# Nanobody interface mutations against a cupin domain

The chemical problem at this site was to cover an oily loop, rich in methionine and proline, while also accommodating the arginines, acidic groups and exposed backbone around it. The target was an (S)-ureidoglycine aminohydrolase cupin domain-containing protein from Alphaproteobacteria, possibly a single domain of it. All structures and binding outcomes here were predicted, with no affinity measurements behind them.

Target: MTLAGSLQETKRTKTSTVEDAARHGLAFTQSFVDKSQLMPAPIRPEWVLEGDPKAMCAVLARHKFGWGDACHWSCTAGKFRWHYGWDESVMFLEGEVRITDETGHVYEGKPGVTLFFPAGTSAVWEVPTYIRKLAFNQKPVPWYLHYQSRILERLKGVGHKLFG

Starting nanobody: QVQLQESGGGLVQAGGSLRLSCAASGTISSISVMGWYRQAPGKEREFVAAITTNGKKYYADSVKGRFTISRDNAKNTVYLQMNSLKPEDTAVYYCAVLNQGPRGNSPEQYWGQGTQVTVSS

Predicted complex (target, then binder):
């Protein structure tokens, strides 16, 4: 990233409230997984296959640079195809859902079950009555940043050998 | 980065009306949801009403028919017209915004500081 943000850092690095720091993934964050903070988060109409599923969402935490987040999510009865732009891991808290992947394999979501959805894929969700989950989303690392990271790790390893 | 400023709260007699306003500064996405929650002393915060950029409205059952939510996209301002107020509507009312990415990913959620509404019997 440009040094512009860092060049103003003395006055601006105070991410001057704890709330601002947390919103940018710079501070420890405590959140509560309860329904009181859920907001309507309509599913895209073109993704809805049957019924009128009413989704709600609350943001529990955000990662630095917006590269990920943790969300509390719920949805009422309906059927839809969700398209995953980011990697998503979920843990179900309440209710049930049937989820069918692109190859036709069916998974049952219920309390205690976890699932992982790779970015660039989709899945059909069938919610008979209600489902509530935690979701952890991570933006996939572009290949060029991946290789840049590996080069940096090699240099760190060399430095460790020399000093350590 | 979004900052929210509520106004319009106050003391009103039962059966009266109030209009809450919440102005958002900063970048609001084209698929954002703006809305209102309330919290009475000793109770959990509860959903009141929300409105999308497209004008789709959501209401809690307890306020349907009495409250009307509206939104001025040009001013990034959401309004809550509260009619036929009851003592049980007494609470701190919070403005909330959910900014969503183009495909509903990377959400950001913001809360206002709250404005007191007191309905006397």
């Amino acid at each position: 990233m440009t040094l512009a943000g860092s060049l103003q850092e003395t006055k601006r690095t105070k991410t001057s409230t704890v709330e601002d720091a947390a919103r940018h993934g710079l501070a420890f964050t405590q959140s509560f997984v309860d329904k009181s903070q859920l907001m309507p988060a309509p599913i895209r109409p073109e993704w809805v296959l049957e019924g009128d599923p009413k989704a709600m969402c609350a943001v529990l935490a955000r990662h630095k640079f917006g590269w990920g987040d943790a969300c509390h999510w719920s949805c009422t009865a309906g059927k839809f195809r969700w398209h995953y732009g980011w990697d998503e891991s979920v843990m179900f808290l309440e209710g049930e859902v049937r989820i069918t992947d692109e190859t036709g394999h069916v998974y049952e979501g219920k309390p205690g079950v976890t699932l992982f959805f790779p970015a660039g894929t989709s899945a059909v969700w069938e919610v008979p009555t209600y489902i509530r989950k935690l979701a952890f989303n991570q933006k996939p690392v572009p290949w060029y940043l991946h290789y840049q990271s590996r080069i940096l790790e090699r240099l760190k390893g060399v430095g460790h050998k020399l000093f350590g | 980065q979004v900052q929210l400023q509520e106004s319009g709260g106050g003391l009103v007699q039962a059966g009266g009306s109030l209009r809450l306003s919440c102005a958002a500064s900063g970048t609001i996405s084209s698929i954002s949801v703006m809305g209102w929650y309330r919290q009475a002393p000793g109770k959990e915060r509860e959903f009141v009403a929300a409105i999308t950029t497209n004008g789709k409205k959501y209401y809690a059952d307890s306020v349907k028919g009495r409250f009307t939510i509206s939104r001025d996209n040009a001013k990034n301002t959401v309004y809550l017209q509260m009619n036929s107020l009851k003592p049980e509507d007494t609470a701190v009312y919070y403005c909330a915004v959910l900014n969503q990415g183009p495909r509903g990913n990377s959400p950001e959620q913001y809360w206002g500081q709250g404005t007191q509404v007191t309905v006397s019997s």

Residues are numbered sequentially along each chain, not by an antibody scheme. At the start, the binder's framework and CDR2 lay against the target's Gln37–Pro42 loop, while CDR3 reached Val59, Arg62 and Trp86. A script chose the mutations, and each variant was built from and compared with the current lead.

## 1. V33T

The binder's Val33, in CDR1, only grazed the target's Met39, Pro40 and Pro42. With threonine, predicted binding improved, and this variant became the current lead. Thr33 rested against Pro40 and hydrogen-bonded to its backbone. Threonine has nearly valine's shape, so it probably added a polar contact without needing more room.

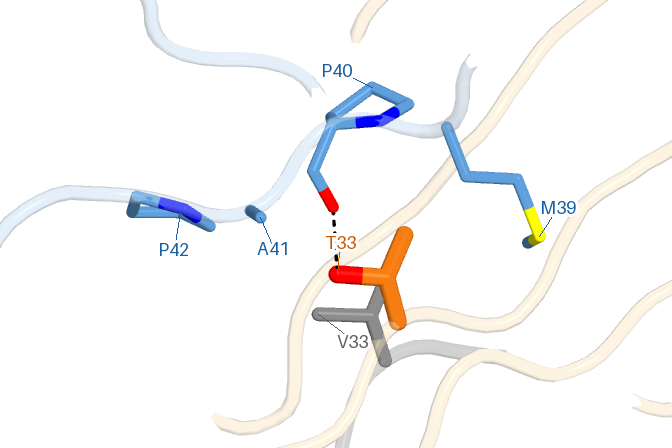
V33T beside the target's Met39–Pro42, with the old side chain gray, the new one orange and target residues blue. Each close-up shows one of several predicted models, with close polar atoms joined by dashes; the text counts only contacts that most of the models share.

## 2. G35Q

Gly35 of CDR1 made only glancing contact with the target's Met39. The glutamine variant ranked far worse and was dropped. It could not be placed reliably on the target, perhaps because a long polar side chain crowded the space around the methionine.

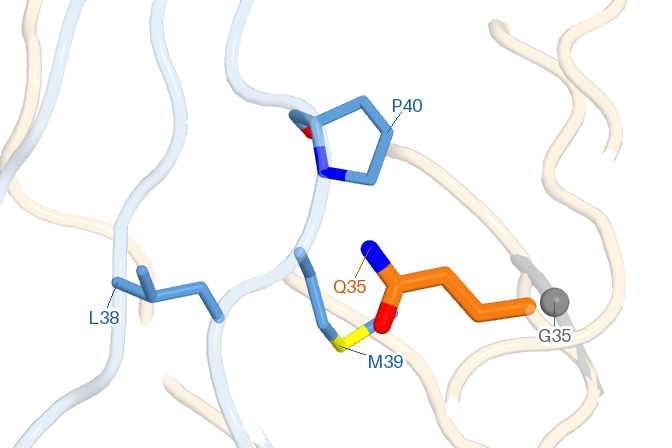
G35Q overlaid on the earlier pose, near the target's Leu38, Met39 and Pro40.

## 3. T33R

The binder's Thr33 touched the target's Pro40 and bonded to its backbone. Arginine made binding much less likely, by the model, so threonine stayed. No dependable binding geometry emerged. A spot that accepted compact valine and threonine plausibly lacked room for a long, charged group.

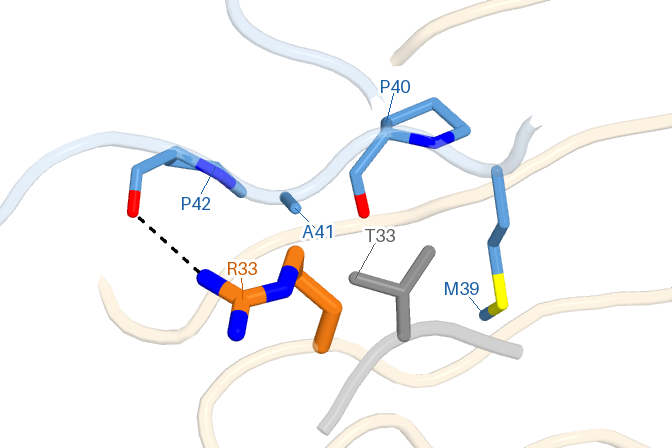
T33R with the target's Met39–Pro42.

## 4. L98I

In CDR3, Leu98 lay against the target's Met39 and Ala41. The modelled interaction got weaker with isoleucine, and leucine was retained. Ile98 kept Met39 but exchanged Ala41 for Cys57. The two isomers are similarly hydrophobic, so branching nearer the backbone probably gave a poorer fit.

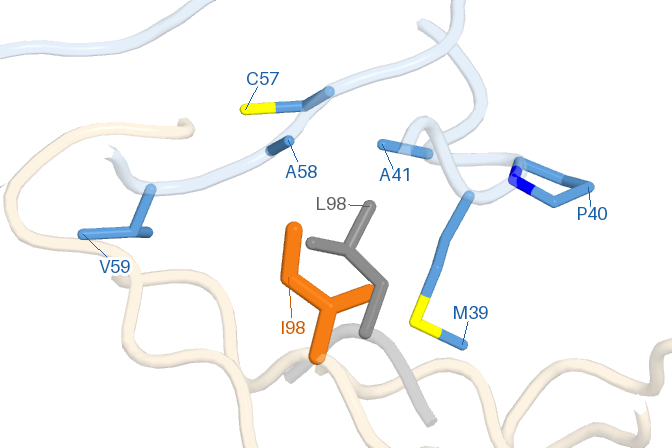
L98I among the target's Met39–Ala41 and Cys57–Val59.

## 5. Y58F, N105F, S106Y

Tyr58 of CDR2 touched the target's Pro40. In CDR3, Asn105 and Ser106 both met the target's Trp86, and the serine also hydrogen-bonded to Arg62. This variant was expected to be a much weaker binder and was set aside. Its placement was uncertain. Adjacent new rings may have crowded CDR3, but no single mutation could be blamed.

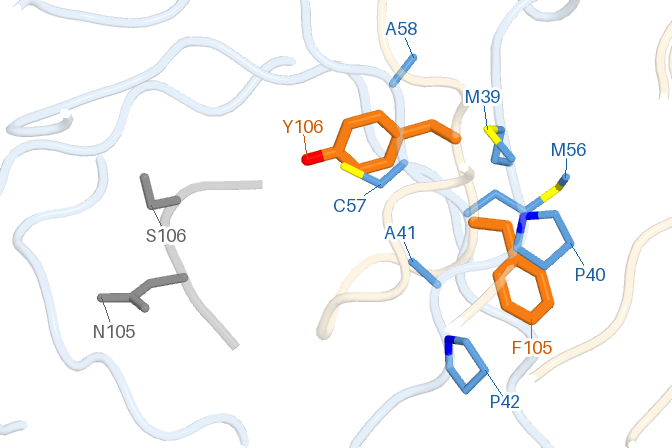
S106Y and N105F overlaid on the earlier pose, with the target's Met39–Pro42 and Met56–Ala58.

## 6. T33M, T52L, V97E

The binder's Thr33 bonded to the target's Pro40, Thr52 of CDR2 contacted Pro42, and Val97 of CDR3 brushed Met39. Predicted binding fell sharply, leaving the current lead in place. The model found no convincing arrangement. The lost hydroxyl at 33, added bulk over the prolines or a charge near the methionine could each have contributed.

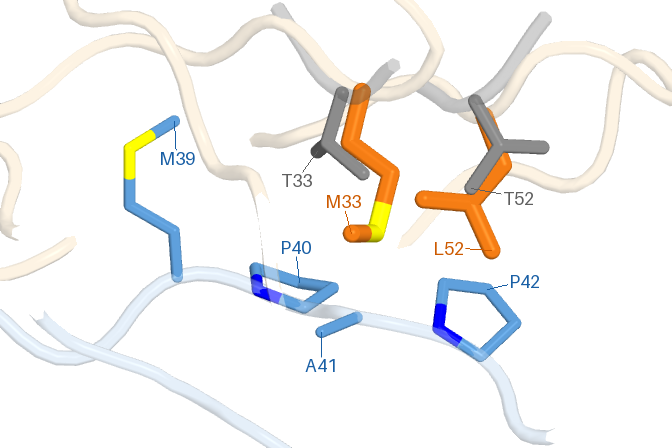
T33M and T52L overlaid on the earlier pose, beside the target's Met39–Pro42.

## 7. L98K, P102G, Y110F

Within CDR3, Leu98 covered the target's Met39 and Ala41, Pro102 made a backbone hydrogen bond to Arg44, and Tyr110 leaned on Arg23. The combination ranked far worse and was discarded. It gave no trustworthy complex. Lysine brought charge to an oily patch and glycine may have loosened the loop, though these effects were not separated.

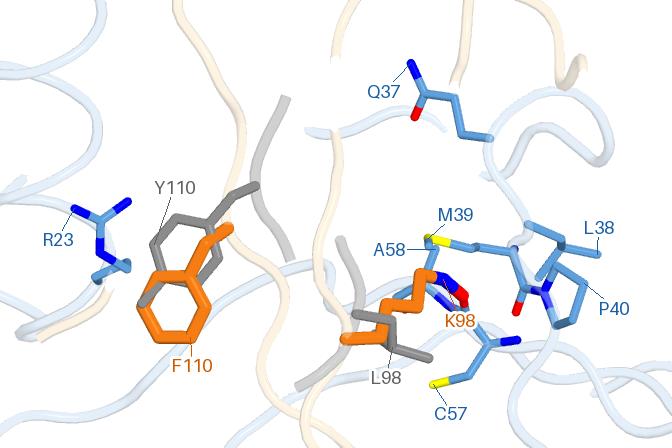
L98K and Y110F with the target's Arg23, Gln37–Pro40, Cys57 and Ala58.

## 8. P107E

Pro107 of CDR3 nestled against the target's Val59 and Cys71, with a backbone hydrogen bond to Arg62. Glutamate greatly reduced predicted binding, and proline was kept. The variant had no well-defined pose. Despite the nearby arginine, this position seemed to need proline's nonpolar ring, its rigidity, or both.

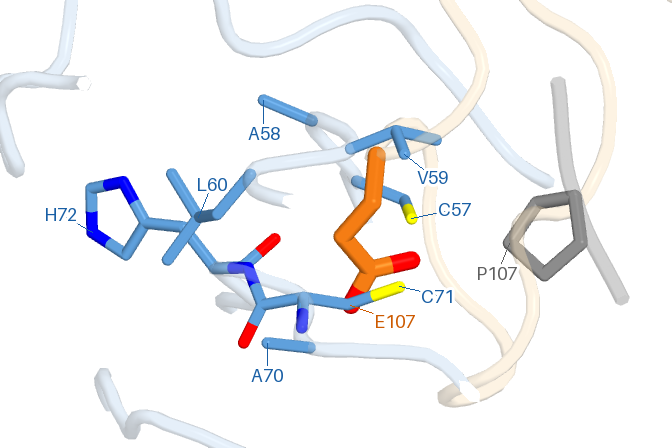
P107E overlaid on the earlier pose, near the target's Cys57–Leu60 and Ala70–His72.

## 9. A96E, S106E, P107E

The binder's Ala96 touched the target's Met39, Ser106 met Arg62 and Trp86, and Pro107 engaged Val59, Cys71 and Arg62. By the model, the triple mutant was far less likely to bind, and it went no further. Its position on the target was unresolved. P107E alone had been very damaging, so little could be learned about the other glutamates.

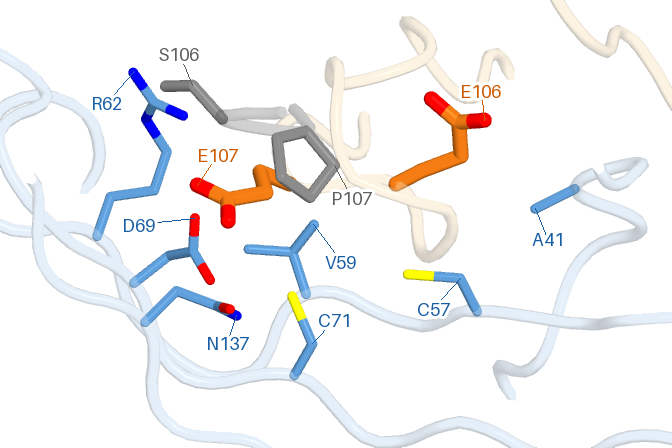
P107E and S106E overlaid on the earlier pose, with the target's Val59, Arg62, Asp69 and Cys71.

## 10. S106D

The binder's Ser106 hydrogen-bonded to the target's Arg62 and rested on Trp86. Aspartate left predicted binding essentially unchanged, so the current lead stood. Asp106 formed a salt bridge with Arg62 and kept Trp86, while the binder's Thr33 picked up Met39. The cost of stripping water from a carboxylate may have offset the charge pairing.

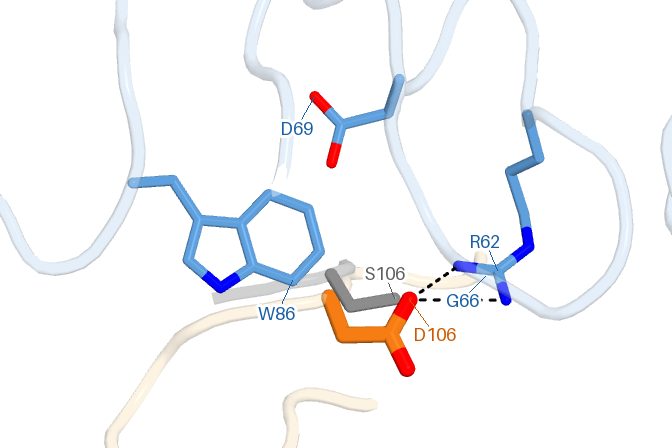
S106D with the target's Arg62, Gly66, Asp69 and Trp86.

## 11. P102R, R103S, S106D

In CDR3, Pro102 bonded through its backbone to the target's Arg44, Arg103 skimmed that same residue, and Ser106 contacted Arg62 and Trp86. The modelled interaction got stronger, and all three mutations entered the current lead. Asp106 again paired with Arg62, and the binder's Pro107 gained contact with Asp69. Arg102 only brushed Arg44, as Ser103 did the target's Trp47. Since S106D alone had been neutral, the gain probably required one or both of the other changes.

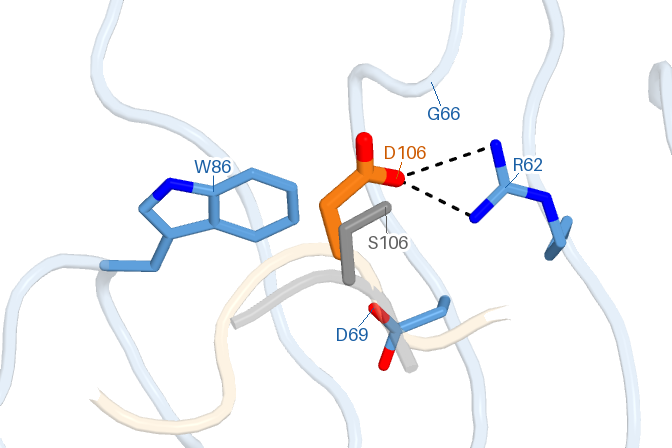
S106D, one of this variant's mutations, beside the target's Arg62, Asp69 and Trp86.

## 12. N54G

Asn54 of CDR2 had no consistent contact with the target. The glycine variant ranked about the same and was not adopted. Gly54 also stayed clear of the target, although the binder's Pro107 lost its contact with Asp69. This side chain apparently contributed little.

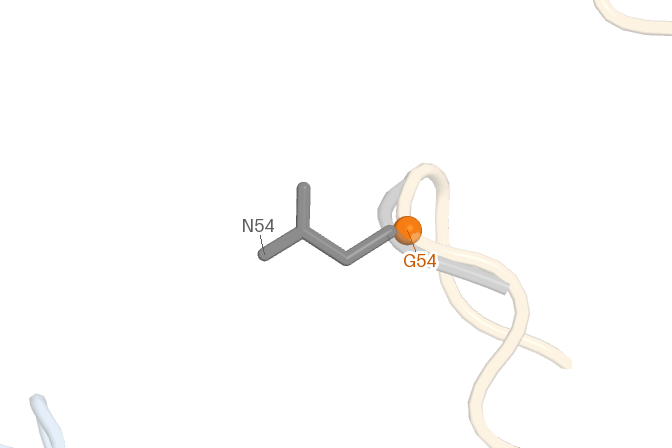
N54G, with no target residue near enough to draw.

## 13. L98T

The binder's Leu98 sat against the target's Met39 and Ala41. Threonine was expected to give a much weaker binder and was rejected. No reliable pose was found. Threonine branches like isoleucine but is smaller and more polar, which may explain why it fared worse still.

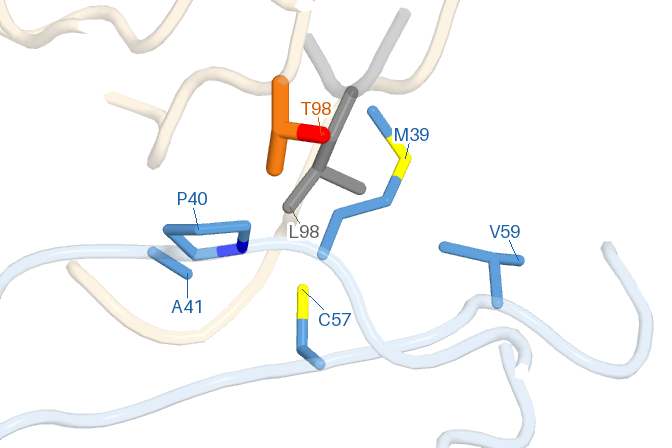
L98T near the target's Met39–Ala41, Cys57 and Val59.

## 14. I31F

Ile31 of CDR1 made no lasting contact with the target. The phenylalanine variant ranked better and became the current lead. Phe31 made no steady contact either, but the pose shifted. The binder's Ser103 gained a hydrogen bond to the target's Arg44, while Gln100 left Ala41 and Asn105 left Trp86. The effect was presumably indirect, and the contacts did not clearly explain it.

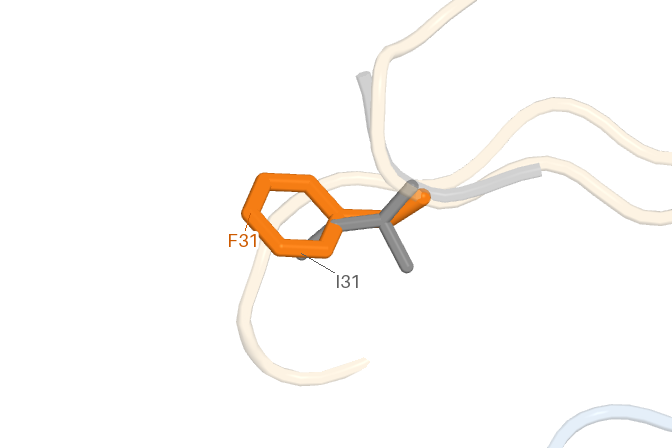
I31F, with no target residue within drawing distance.

## 15. R102N

The binder's Arg102 now formed a salt bridge with the target's Glu46 and lay against Arg44 despite their like charges. With asparagine, predicted binding was reduced, so arginine remained. Asn102 only grazed Arg44, and the Ser103–Arg44 bond and Gln109–Met39 contact disappeared. New contacts from the binder's Phe31, Thr33 and Gln100 did not compensate. Arginine's reach and charge likely helped anchor CDR3.

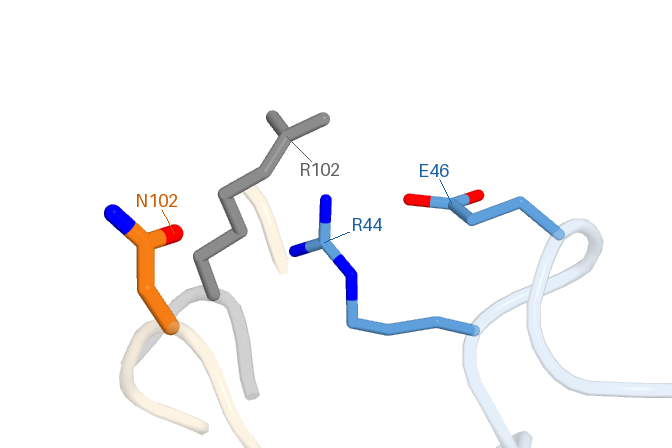
R102N with the target's Arg44 and Glu46.

## 16. Y58V, L98F, Y110V

The binder's Tyr58, Leu98 and Tyr110 touched the target's Pro40, Met39 and Arg23, respectively. The modelled interaction became far weaker, and none of these mutations was kept. In a shifted pose, Val58 met Glu46, Val110 had no steady partner, and Phe98 moved to Pro42, Arg44 and Pro45, with a backbone bond to Arg44. The binder's Phe47 and Thr52 lost their prolines, and its Lys56 lost a salt bridge to Asp52. Together, the size changes seem to have spoiled the original fit.

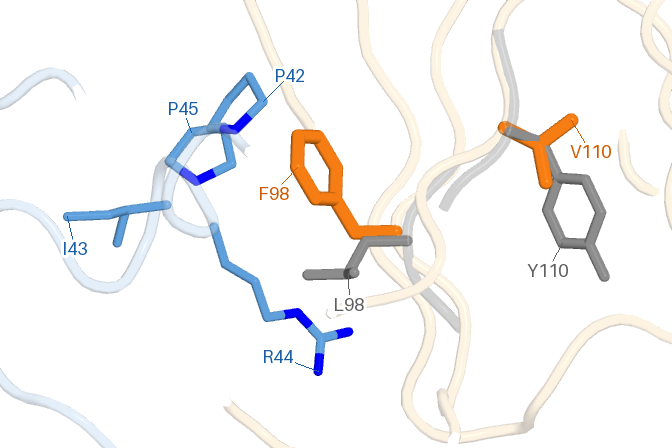
L98F and Y110V with the target's Pro42–Pro45, the old binder overlaid on the new pose.

## 17. S103L

Ser103 of CDR3 hydrogen-bonded to the target's Arg44 and touched Trp47. The leucine variant ranked far worse, and serine was preserved. The pose moved and Leu103 found no steady partner, while the binder's Tyr37 lost Met39 and Arg102 left Arg44. Exchanging a small hydroxyl for hydrophobic bulk probably dislodged this part of the loop.

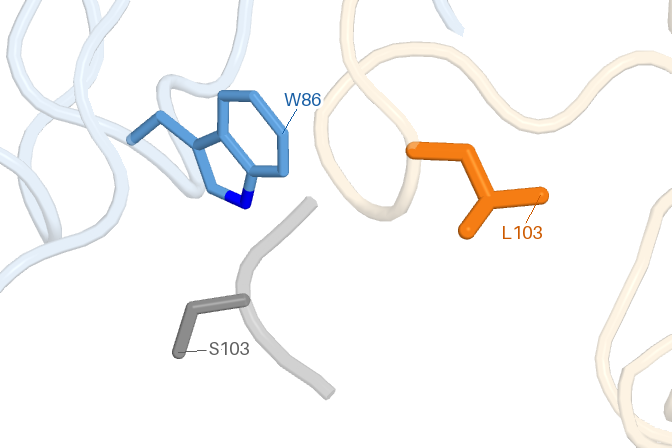
S103L with the target's Trp86, the old binder overlaid on the new pose.

## The resulting design

The best design was variant 14, carrying I31F, V33T, P102R, R103S and S106D. It ranked far better than the start, and its interface was predicted with confidence.

Final nanobody: QVQLQESGGGLVQAGGSLRLSCAASGTISSFSTMGWYRQAPGKEREFVAAITTNGKKYYADSVKGRFTISRDNAKNTVYLQMNSLKPEDTAVYYCAVLNQGRSGNDPEQYWGQGTQVTVSS

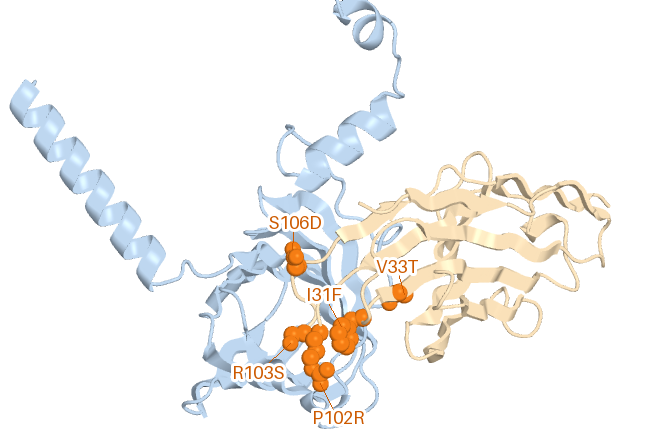
The final complex, with the target pale blue, the binder pale orange and the changed side chains as orange spheres.

## What the predictions favored

The target's Met39–Pro42 stretch was covered by the binder's Tyr37, Phe47, Ala50, Thr52, Tyr58, Ala96 and Leu98, with Gln109 bonding to nearby backbone. Here the predictions favored a close, largely nonpolar fit: leucine at 98, glycine at 35, and a compact threonine at 33 to bond with Pro40's backbone. They also favored proline at 107 against the target's Val59 and Cys71.

Around that core, the preferred design placed Arg102 by the target's Glu46, a small polar Ser103 by Arg44, and Asp106 and Glu108 by Arg62, although serine served about as well at 106. Phenylalanine was favored at 31 without steady target contact.

The predictions argued against long polar side chains at 33 or 35, branching near the backbone at 98, asparagine at 102, leucine at 103 and glutamate at 107.